The target was a YD repeat-containing protein from Bosea, and the sequence used may represent a single domain of it.

Target sequence: MLWTEHQKRSGWRIPREVYRERCQDEDGNRYTVIVLNDEIGVTTYRLDDGSPVRSVDDCEFEVMATGKFLSRCEG

The binder was an 80-residue minibinder with three helices at the interface.

Starting design: SLLSREEQRRLALELIEEVKRRGRKKGLHSFEDKKYVYEYISLFMEVMKEDENFRGFSEEEIRLNAVALYNIAYQIERNQ

A model of the two together, with the target as the first chain:
């Protein structure tokens, strides 16, 4: 493991998944929001497919490219 | 060896500034303009592919980290 052809591992720390939240859009379609924390202390979010997500508030997320709002599953 | 938390923060900020600079030359003036989400992610990927700190990263690793950096850049700009 210590030697690979012309590759060096970067010292960059990959964001780590902390947990997943089940969410839904206004039509009731279900999504999984992956919550990530990196080593610099920033929390970021994405969908399973890699789509960027932001936290709007304690109750909602937004899929950034489409503007679709997702709420945490309450029922 | 791994970067320290402060070293990684500094690198992240440097990457964000370079993407901001390249974006301005392309008419992209704000990370908050969601019309350009994927254009910004593409710029992050381009900048990361040129940076020695990401040598050996796969295309998928670069893309996932570019998405995270875009999110950080968005949060920083929104909080100004």
């Amino acid at each position: 493991m210590l030697w690979t052809e012309h590759q060096k591992r970067s010292g960059w720390r990959i964001p780590r998944e902390v947990y997943r939240e089940r969410c839904q859009d206004e039509d009731g379609n279900r999504y999984t929001v992956i919550v990530l924390n990196d080593e610099i202390g920033v929390t970021t979010y994405r969908l399973d497919d890699g789509s960027p997500v932001r936290s709007v508030d304690d109750c909602e997320f937004e899929v950034m490219a489409t503007g679709k709002f997702l709420s945490r599953c309450e029922g | 060896s791994l970067l320290s938390r402060e070293e990684q923060r500094r690198l992240a900020l440097e990457l964000i500034e370079e993407v901001k600079r390249r974006g301005r030359k392309k008419g992209l003036h704000s990370f908050e303009d969601k019309k350009y989400v994927y254009e910004y992610i593409s710029l992050f990927m381009e900048v990361m592919k040129e940076d020695e700190n990401f040598r050996g990263f796969s295309e998928e690793e670069i893309r996932l980290n570019a998405v995270a950096l875009y999110n950080i850049a968005y949060q920083i700009e929104r909080n100004q």

The site on the target spanned a loop around W12, the stretch from D38 to R46, and neighbouring strands and loops around P52 and M64. All structures and outcomes here were computed, with each effect judged from a predicted interface and none measured. Every trial made substitutions in the working design, meaning the best binder up to that point, and was compared with it.

## Trial 1: R5W + I72L

Binder R5, in helix 1, lay against target E39 and I40 and hydrogen-bonded to the E39 backbone, while I72 in helix 3 touched target V42. The variant was predicted to bind worse and was dropped. Tryptophan reached only I40, leucine lost V42, and binder Q75 lost its hydrogen bond to the target T43 backbone. Either the bulky ring or the differently branched leucine could have been responsible.

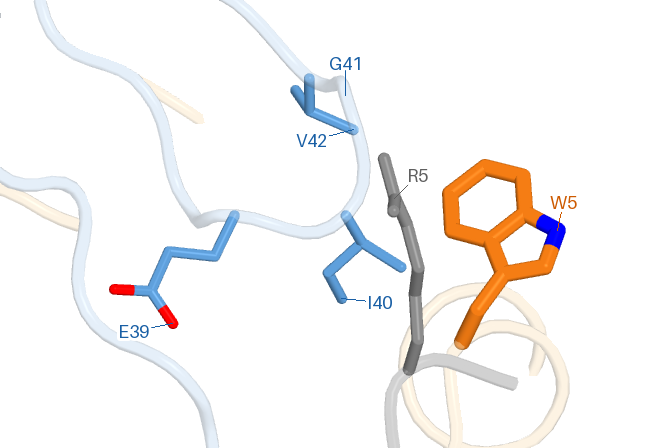
R5W near target E39, I40 and V42, with the old side chain in gray, the new one in orange and target residues in blue. Throughout, dashed lines are the polar contacts of just the one model drawn; the description keeps to bonds found in a majority of the models.

## Trial 2: Q8V

Binder Q8, in helix 1, sat against target W12, R13 and I40 and hydrogen-bonded to the R13 backbone. With valine, predicted binding was reduced, and the binder could not be placed reliably. A short nonpolar side chain cannot make that hydrogen bond, which may have contributed.

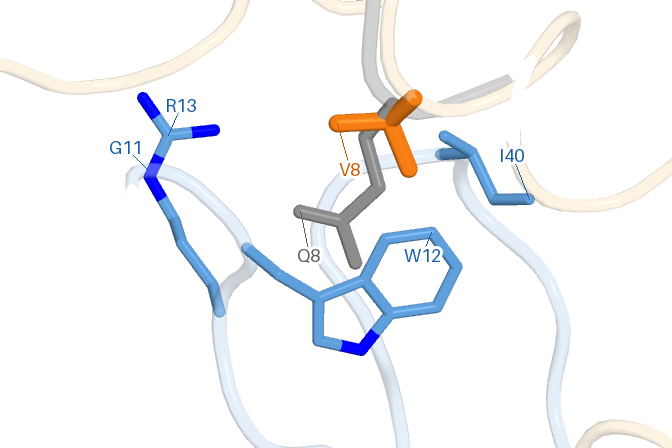
Q8V with target W12, R13 and I40.

## Trial 3: R5I

This substitution removed the binder arginine that touched target E39 and I40. Predicted binding was essentially unchanged, so the working design stayed. Isoleucine kept only the I40 contact, and binder Q75 again lost its bond to target T43. Neither that bond nor the arginine's bond to E39 appeared essential.

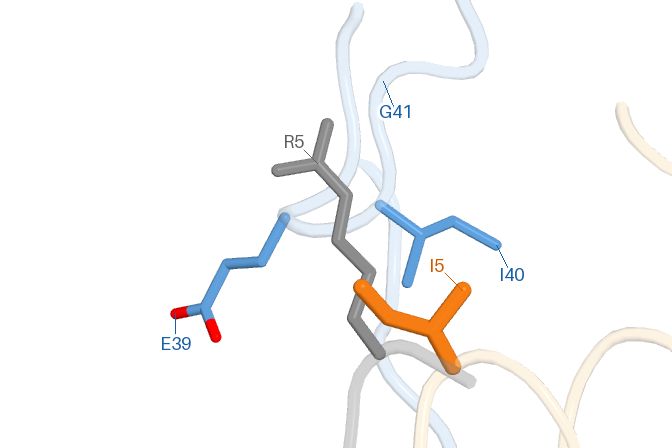
R5I beside target E39 and I40.

## Trial 4: R9E

Binder R9, in helix 1, rested against target I40. The glutamate variant underperformed in silico. The new side chain had no lasting contact with the target, and binder R5 shifted its hydrogen bond from the backbone of target E39 to that of I40. Glutamate may have been too short to cover I40, or poorly suited to the acidic D38 and E39 beside it.

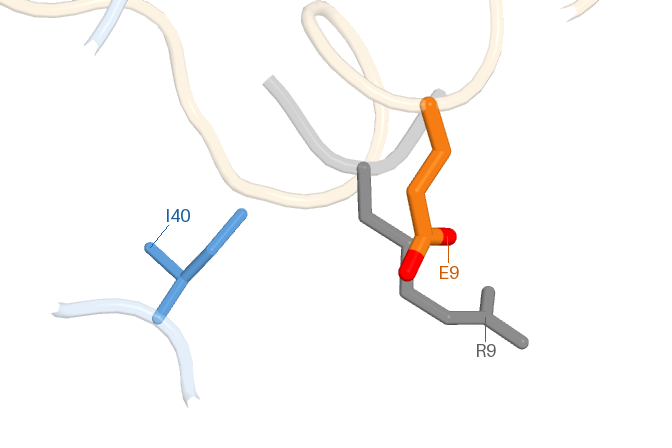
R9E next to target I40.

## Trial 5: L2T + V67W

Binder L2, in the N-terminal loop, touched target G11 and R13, and V67 in helix 3 touched target P52. The pair was predicted to bind far worse, and no dependable complex emerged. Tryptophan may have been too large for the space against P52, although the loss of leucine's nonpolar surface could also have mattered.

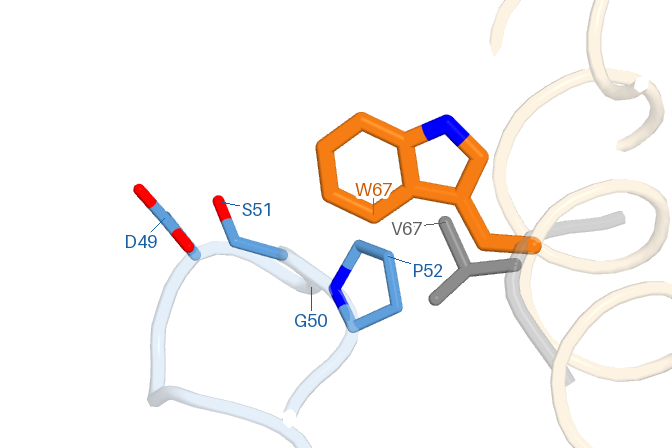
V67W with target residues D49 to P52.

## Trial 6: Y40F + N65H

Binder Y40, in helix 2, had no regular contact with the target, whereas N65 in helix 3 hydrogen-bonded to target W12. These substitutions were expected to hurt. Phenylalanine also stayed clear of the target, and histidine touched W12, I14 and P15 without the hydrogen bond. The added contacts may not have compensated for that bond, but an effect of Y40F on the binder's fold could not be excluded.

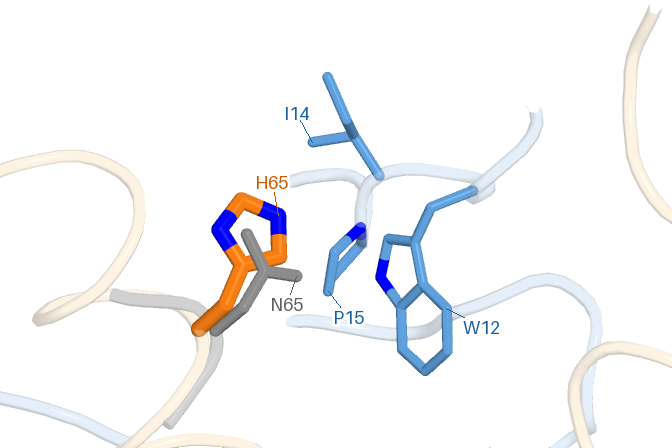
N65H among target W12, I14 and P15.

## Trial 7: Y38E

Binder Y38, in helix 2, leaned on target A65. Glutamate made no real difference to predicted binding and was not kept. It did not engage the target, which suggested that the ring's contact with A65 contributed little.

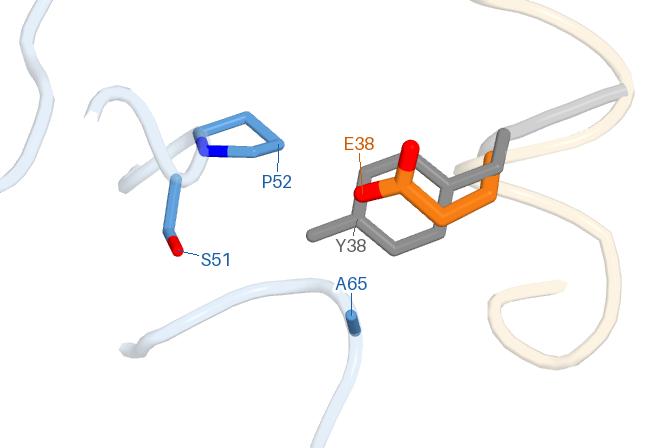
Y38E near target S51, P52 and A65.

## Trial 8: F57D

Binder F57, in the loop before helix 3, covered target S10 and W12. With aspartate, the design was less likely to bind, by the model. The new residue only grazed S10, and binder L3 lost both its contact with target W12 and its hydrogen bond to R13. A small charged group was probably a poor replacement for nonpolar cover beside the tryptophan ring.

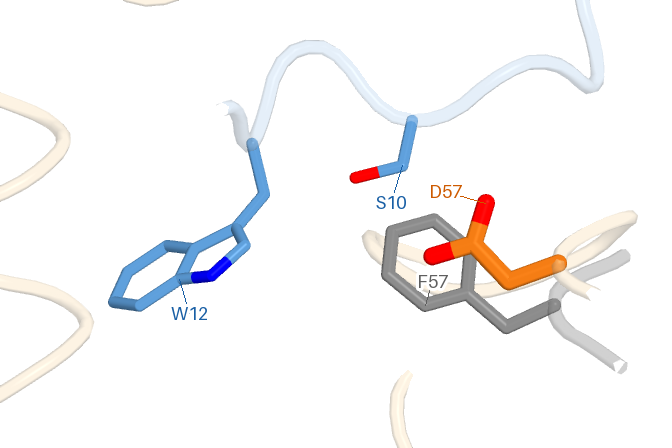
F57D with target S10 and W12.

## Trial 9: L3K + N65L

Binder L3 touched target G11 and W12 and used its backbone to hydrogen-bond to G11 and R13, while binder N65 bonded to target W12. Predicted binding was reduced, and the model gave no trustworthy placement. Lysine put a charge beside the tryptophan, and leucine removed asparagine's ability to hydrogen-bond. Either could have unsettled the hold on this loop.

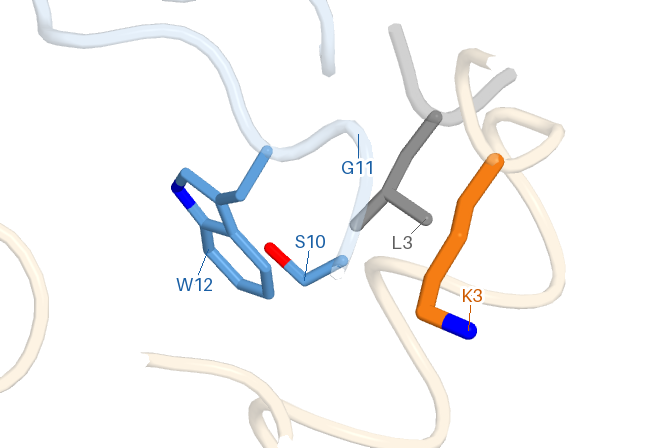
L3K beside target S10, G11 and W12.

## Trial 10: A12E + F57M

Binder A12, in helix 1, only brushed target W12, and binder F57 lay against S10 and W12. The variant performed about equally in silico and was not adopted. Glutamate reached W12 but came close to the like-charged target D38, while methionine touched target I14 instead of the former partners. A sizeable nonpolar residue may have sufficed at position 57, though the two substitutions could have offset each other.

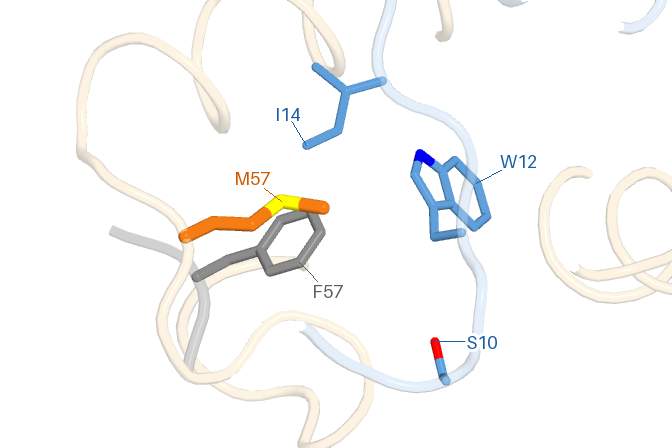
F57M with target S10, W12 and I14.

## Trial 11: N65F

Here binder N65, the hydrogen-bond partner of target W12, was replaced alone. The phenylalanine variant was predicted to bind far worse, with no credible bound arrangement. Together with the histidine and leucine variants, this suggested that the position needed a compact polar side chain able to bond to W12.

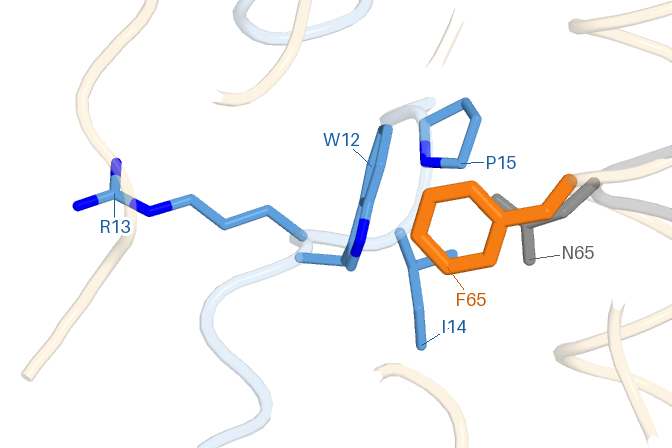
N65F near target residues W12 to P15.

## Trial 12: K34R

Binder K34, in the loop before helix 2, formed a salt bridge with target E62 and touched M64, but lay near the positively charged target R54. Arginine improved predicted binding, and this variant became the working design. It kept the salt bridge, hydrogen-bonded to the M64 backbone and lay along target A65, T66 and G67, no longer close to R54. Its longer reach and extra hydrogen-bond donors probably let it engage both the acid and the backbone.

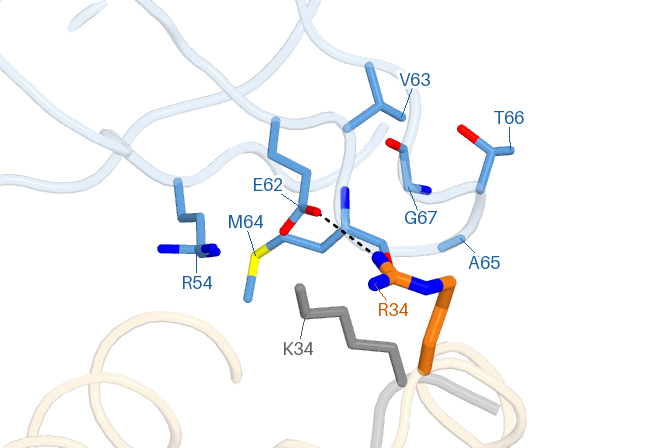
K34R with target R54 and residues E62 to G67.

## Trial 13: R5A

Binder R5 still touched target E39 and I40 and bonded to the E39 backbone. The alanine variant outperformed the working design in silico and was carried forward, with K34R retained. Alanine made only glancing contact with either residue, so the contacts did not explain the gain. A small, helix-favoring residue may simply have been easier to accommodate than arginine, isoleucine or tryptophan.

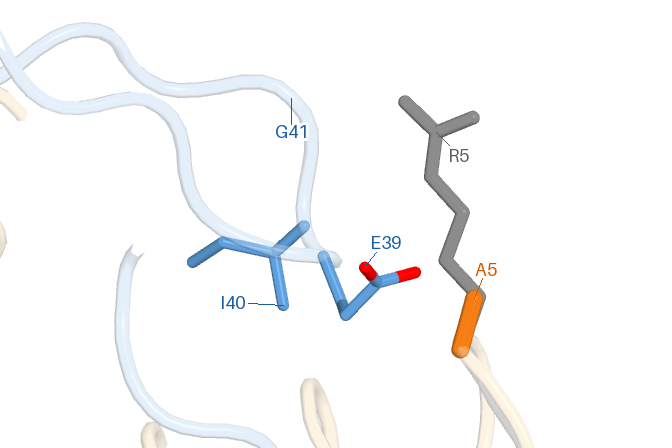
R5A beside target E39 and I40.

## Trial 14: V67M

Binder V67, in helix 3, sat against target P52. Methionine was expected to hurt and was discarded. It touched G50 as well as P52, but binder Y38 lost a contact it had by then made with P52, and binder R34 lost target A65. The longer side chain may have crowded its neighbours, consistent with the earlier tryptophan variant.

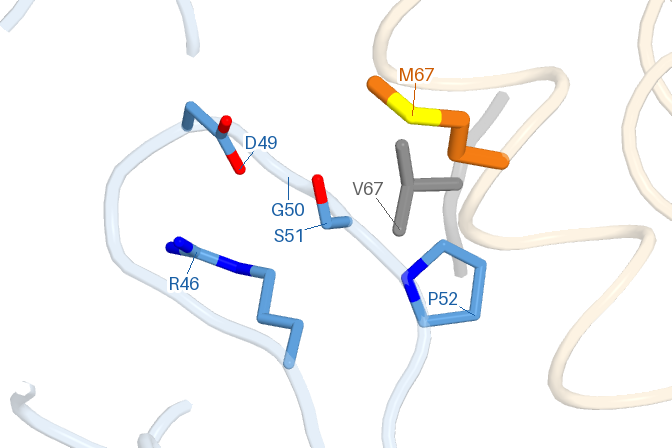
V67M with target R46, G50 and P52.

## Trial 15: Y38F

In the working design, binder Y38 touched target P52 and A65. Removing its hydroxyl left predicted binding about the same, and tyrosine was retained. Phenylalanine kept both contacts, so the hydroxyl appeared dispensable, in line with the earlier tolerance of glutamate here.

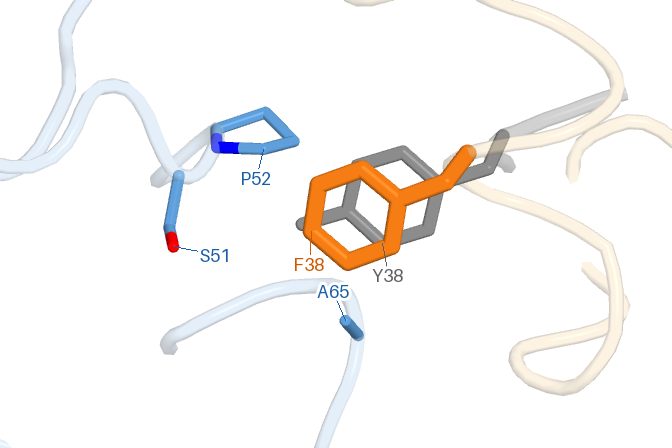
Y38F near target P52 and A65.

## Trial 16: L2N + V67W

Binder L2 lay against target G11 and R13, and binder V67 against target P52. By the model, this variant was far less likely to bind, and its position on the target remained uncertain. The recurrence with V67W pointed toward excess bulk at P52. However, both tryptophan variants also made position 2 polar, so neither isolated the cause.

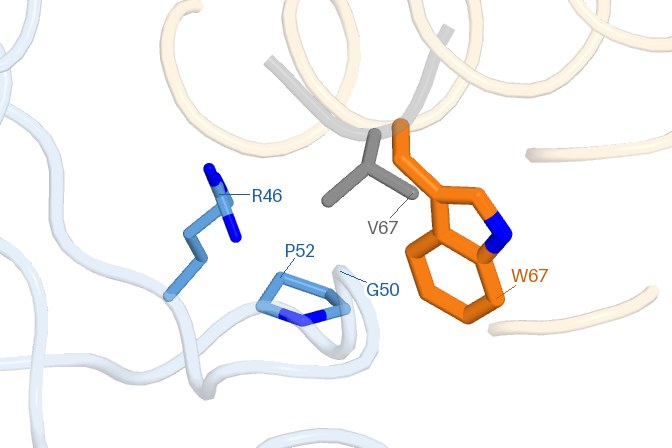
V67W with target R46, G50 and P52.

## Trial 17: Q8E

Binder Q8 touched target W12 and R13 and hydrogen-bonded to the R13 backbone. With glutamate, predicted binding was greatly reduced. Yet the new residue kept a backbone hydrogen bond, added a salt bridge with R13 and reached target E39 and I40, so the contacts alone did not account for the loss. Partly burying a charge near E39 may have been costly. Taken with Q8V, the result suggested a need for a polar but neutral side chain.

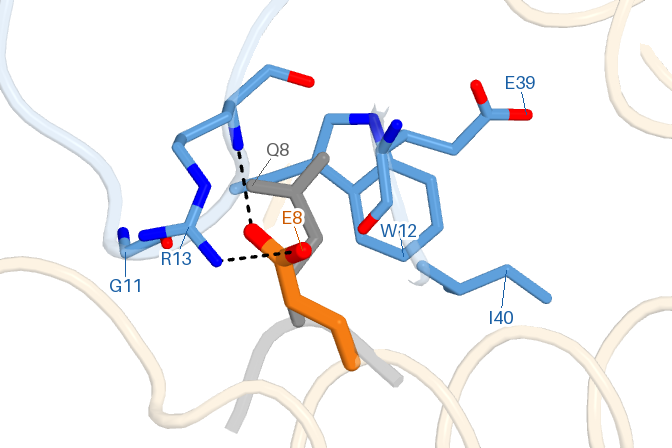
Q8E among target W12, R13, E39 and I40.

## Trial 18: A12V + N71S

Binder A12 only skimmed target W12. Binder N71, in helix 3, touched target T44 and hydrogen-bonded to the backbones of Y45 and V53. The pair was predicted to bind better, and both substitutions were kept. Valine fitted against target W12 and I40, while serine retained T44 but gave up the hydrogen bonds, and binder Y70 gained contact with target P52. Valine may have filled a nonpolar gap, or serine may have let helix 3 settle more comfortably, but neither was tested alone.

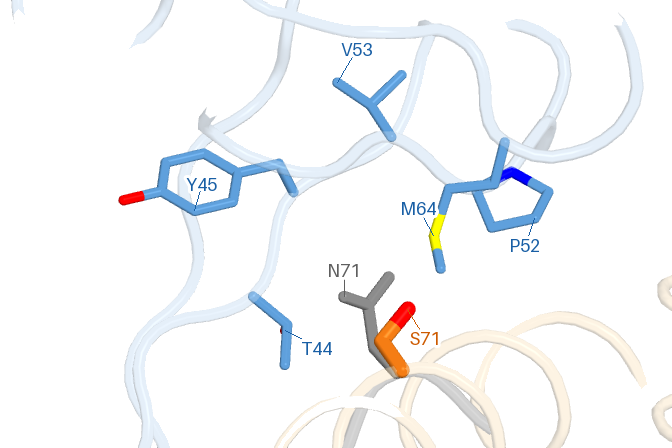
N71S with target T44, Y45 and V53.

## The final design

The best design overall carried R5A + A12V + K34R + N71S. It was predicted to bind far better than the starting design, and its interface was modelled with confidence.

Final design: SLLSAEEQRRLVLELIEEVKRRGRKKGLHSFEDRKYVYEYISLFMEVMKEDENFRGFSEEEIRLNAVALYSIAYQIERNQ

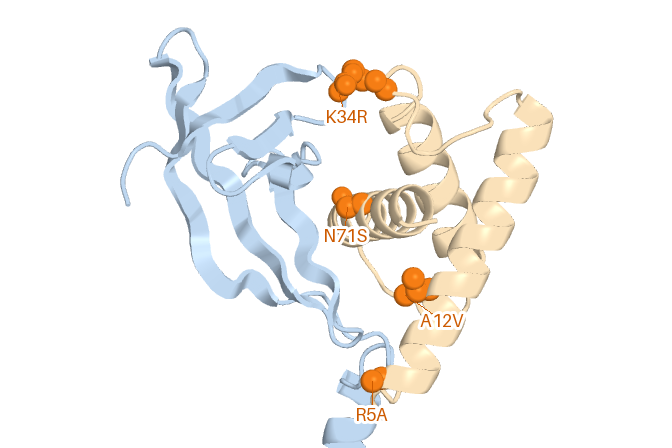
The final complex, with the target in pale blue, the binder in pale orange and side chains that differ from the start as orange spheres.

## What the predictions favored

The predictions favored nonpolar cover around target W12, supplied by binder L11, V12, F54, F57 and L69, together with neutral hydrogen-bonding side chains: binder N65 for W12 and Q8 for the R13 backbone. Every variant replacing either polar residue fared worse, and aspartate at position 57 was also disfavored.

Beside target I40, the model preferred alanine at binder position 5 and arginine over glutamate at 9. At the other end of the site, it favored arginine at binder position 34, pairing with target E62 and the M64 backbone. Against target P52, compact valine suited binder position 67 better than larger residues, whereas position 38 was tolerant. Serine at 71 was favored in combination with valine at 12. Binder L2, L3 and I72 were changed only in paired substitutions, so their own requirements remained unsettled.

The main things to avoid, by these predictions, were acids at binder positions 8, 9 and 57, added bulk at 65 and 67, and assuming that extra contacts or a new salt bridge would make a better design.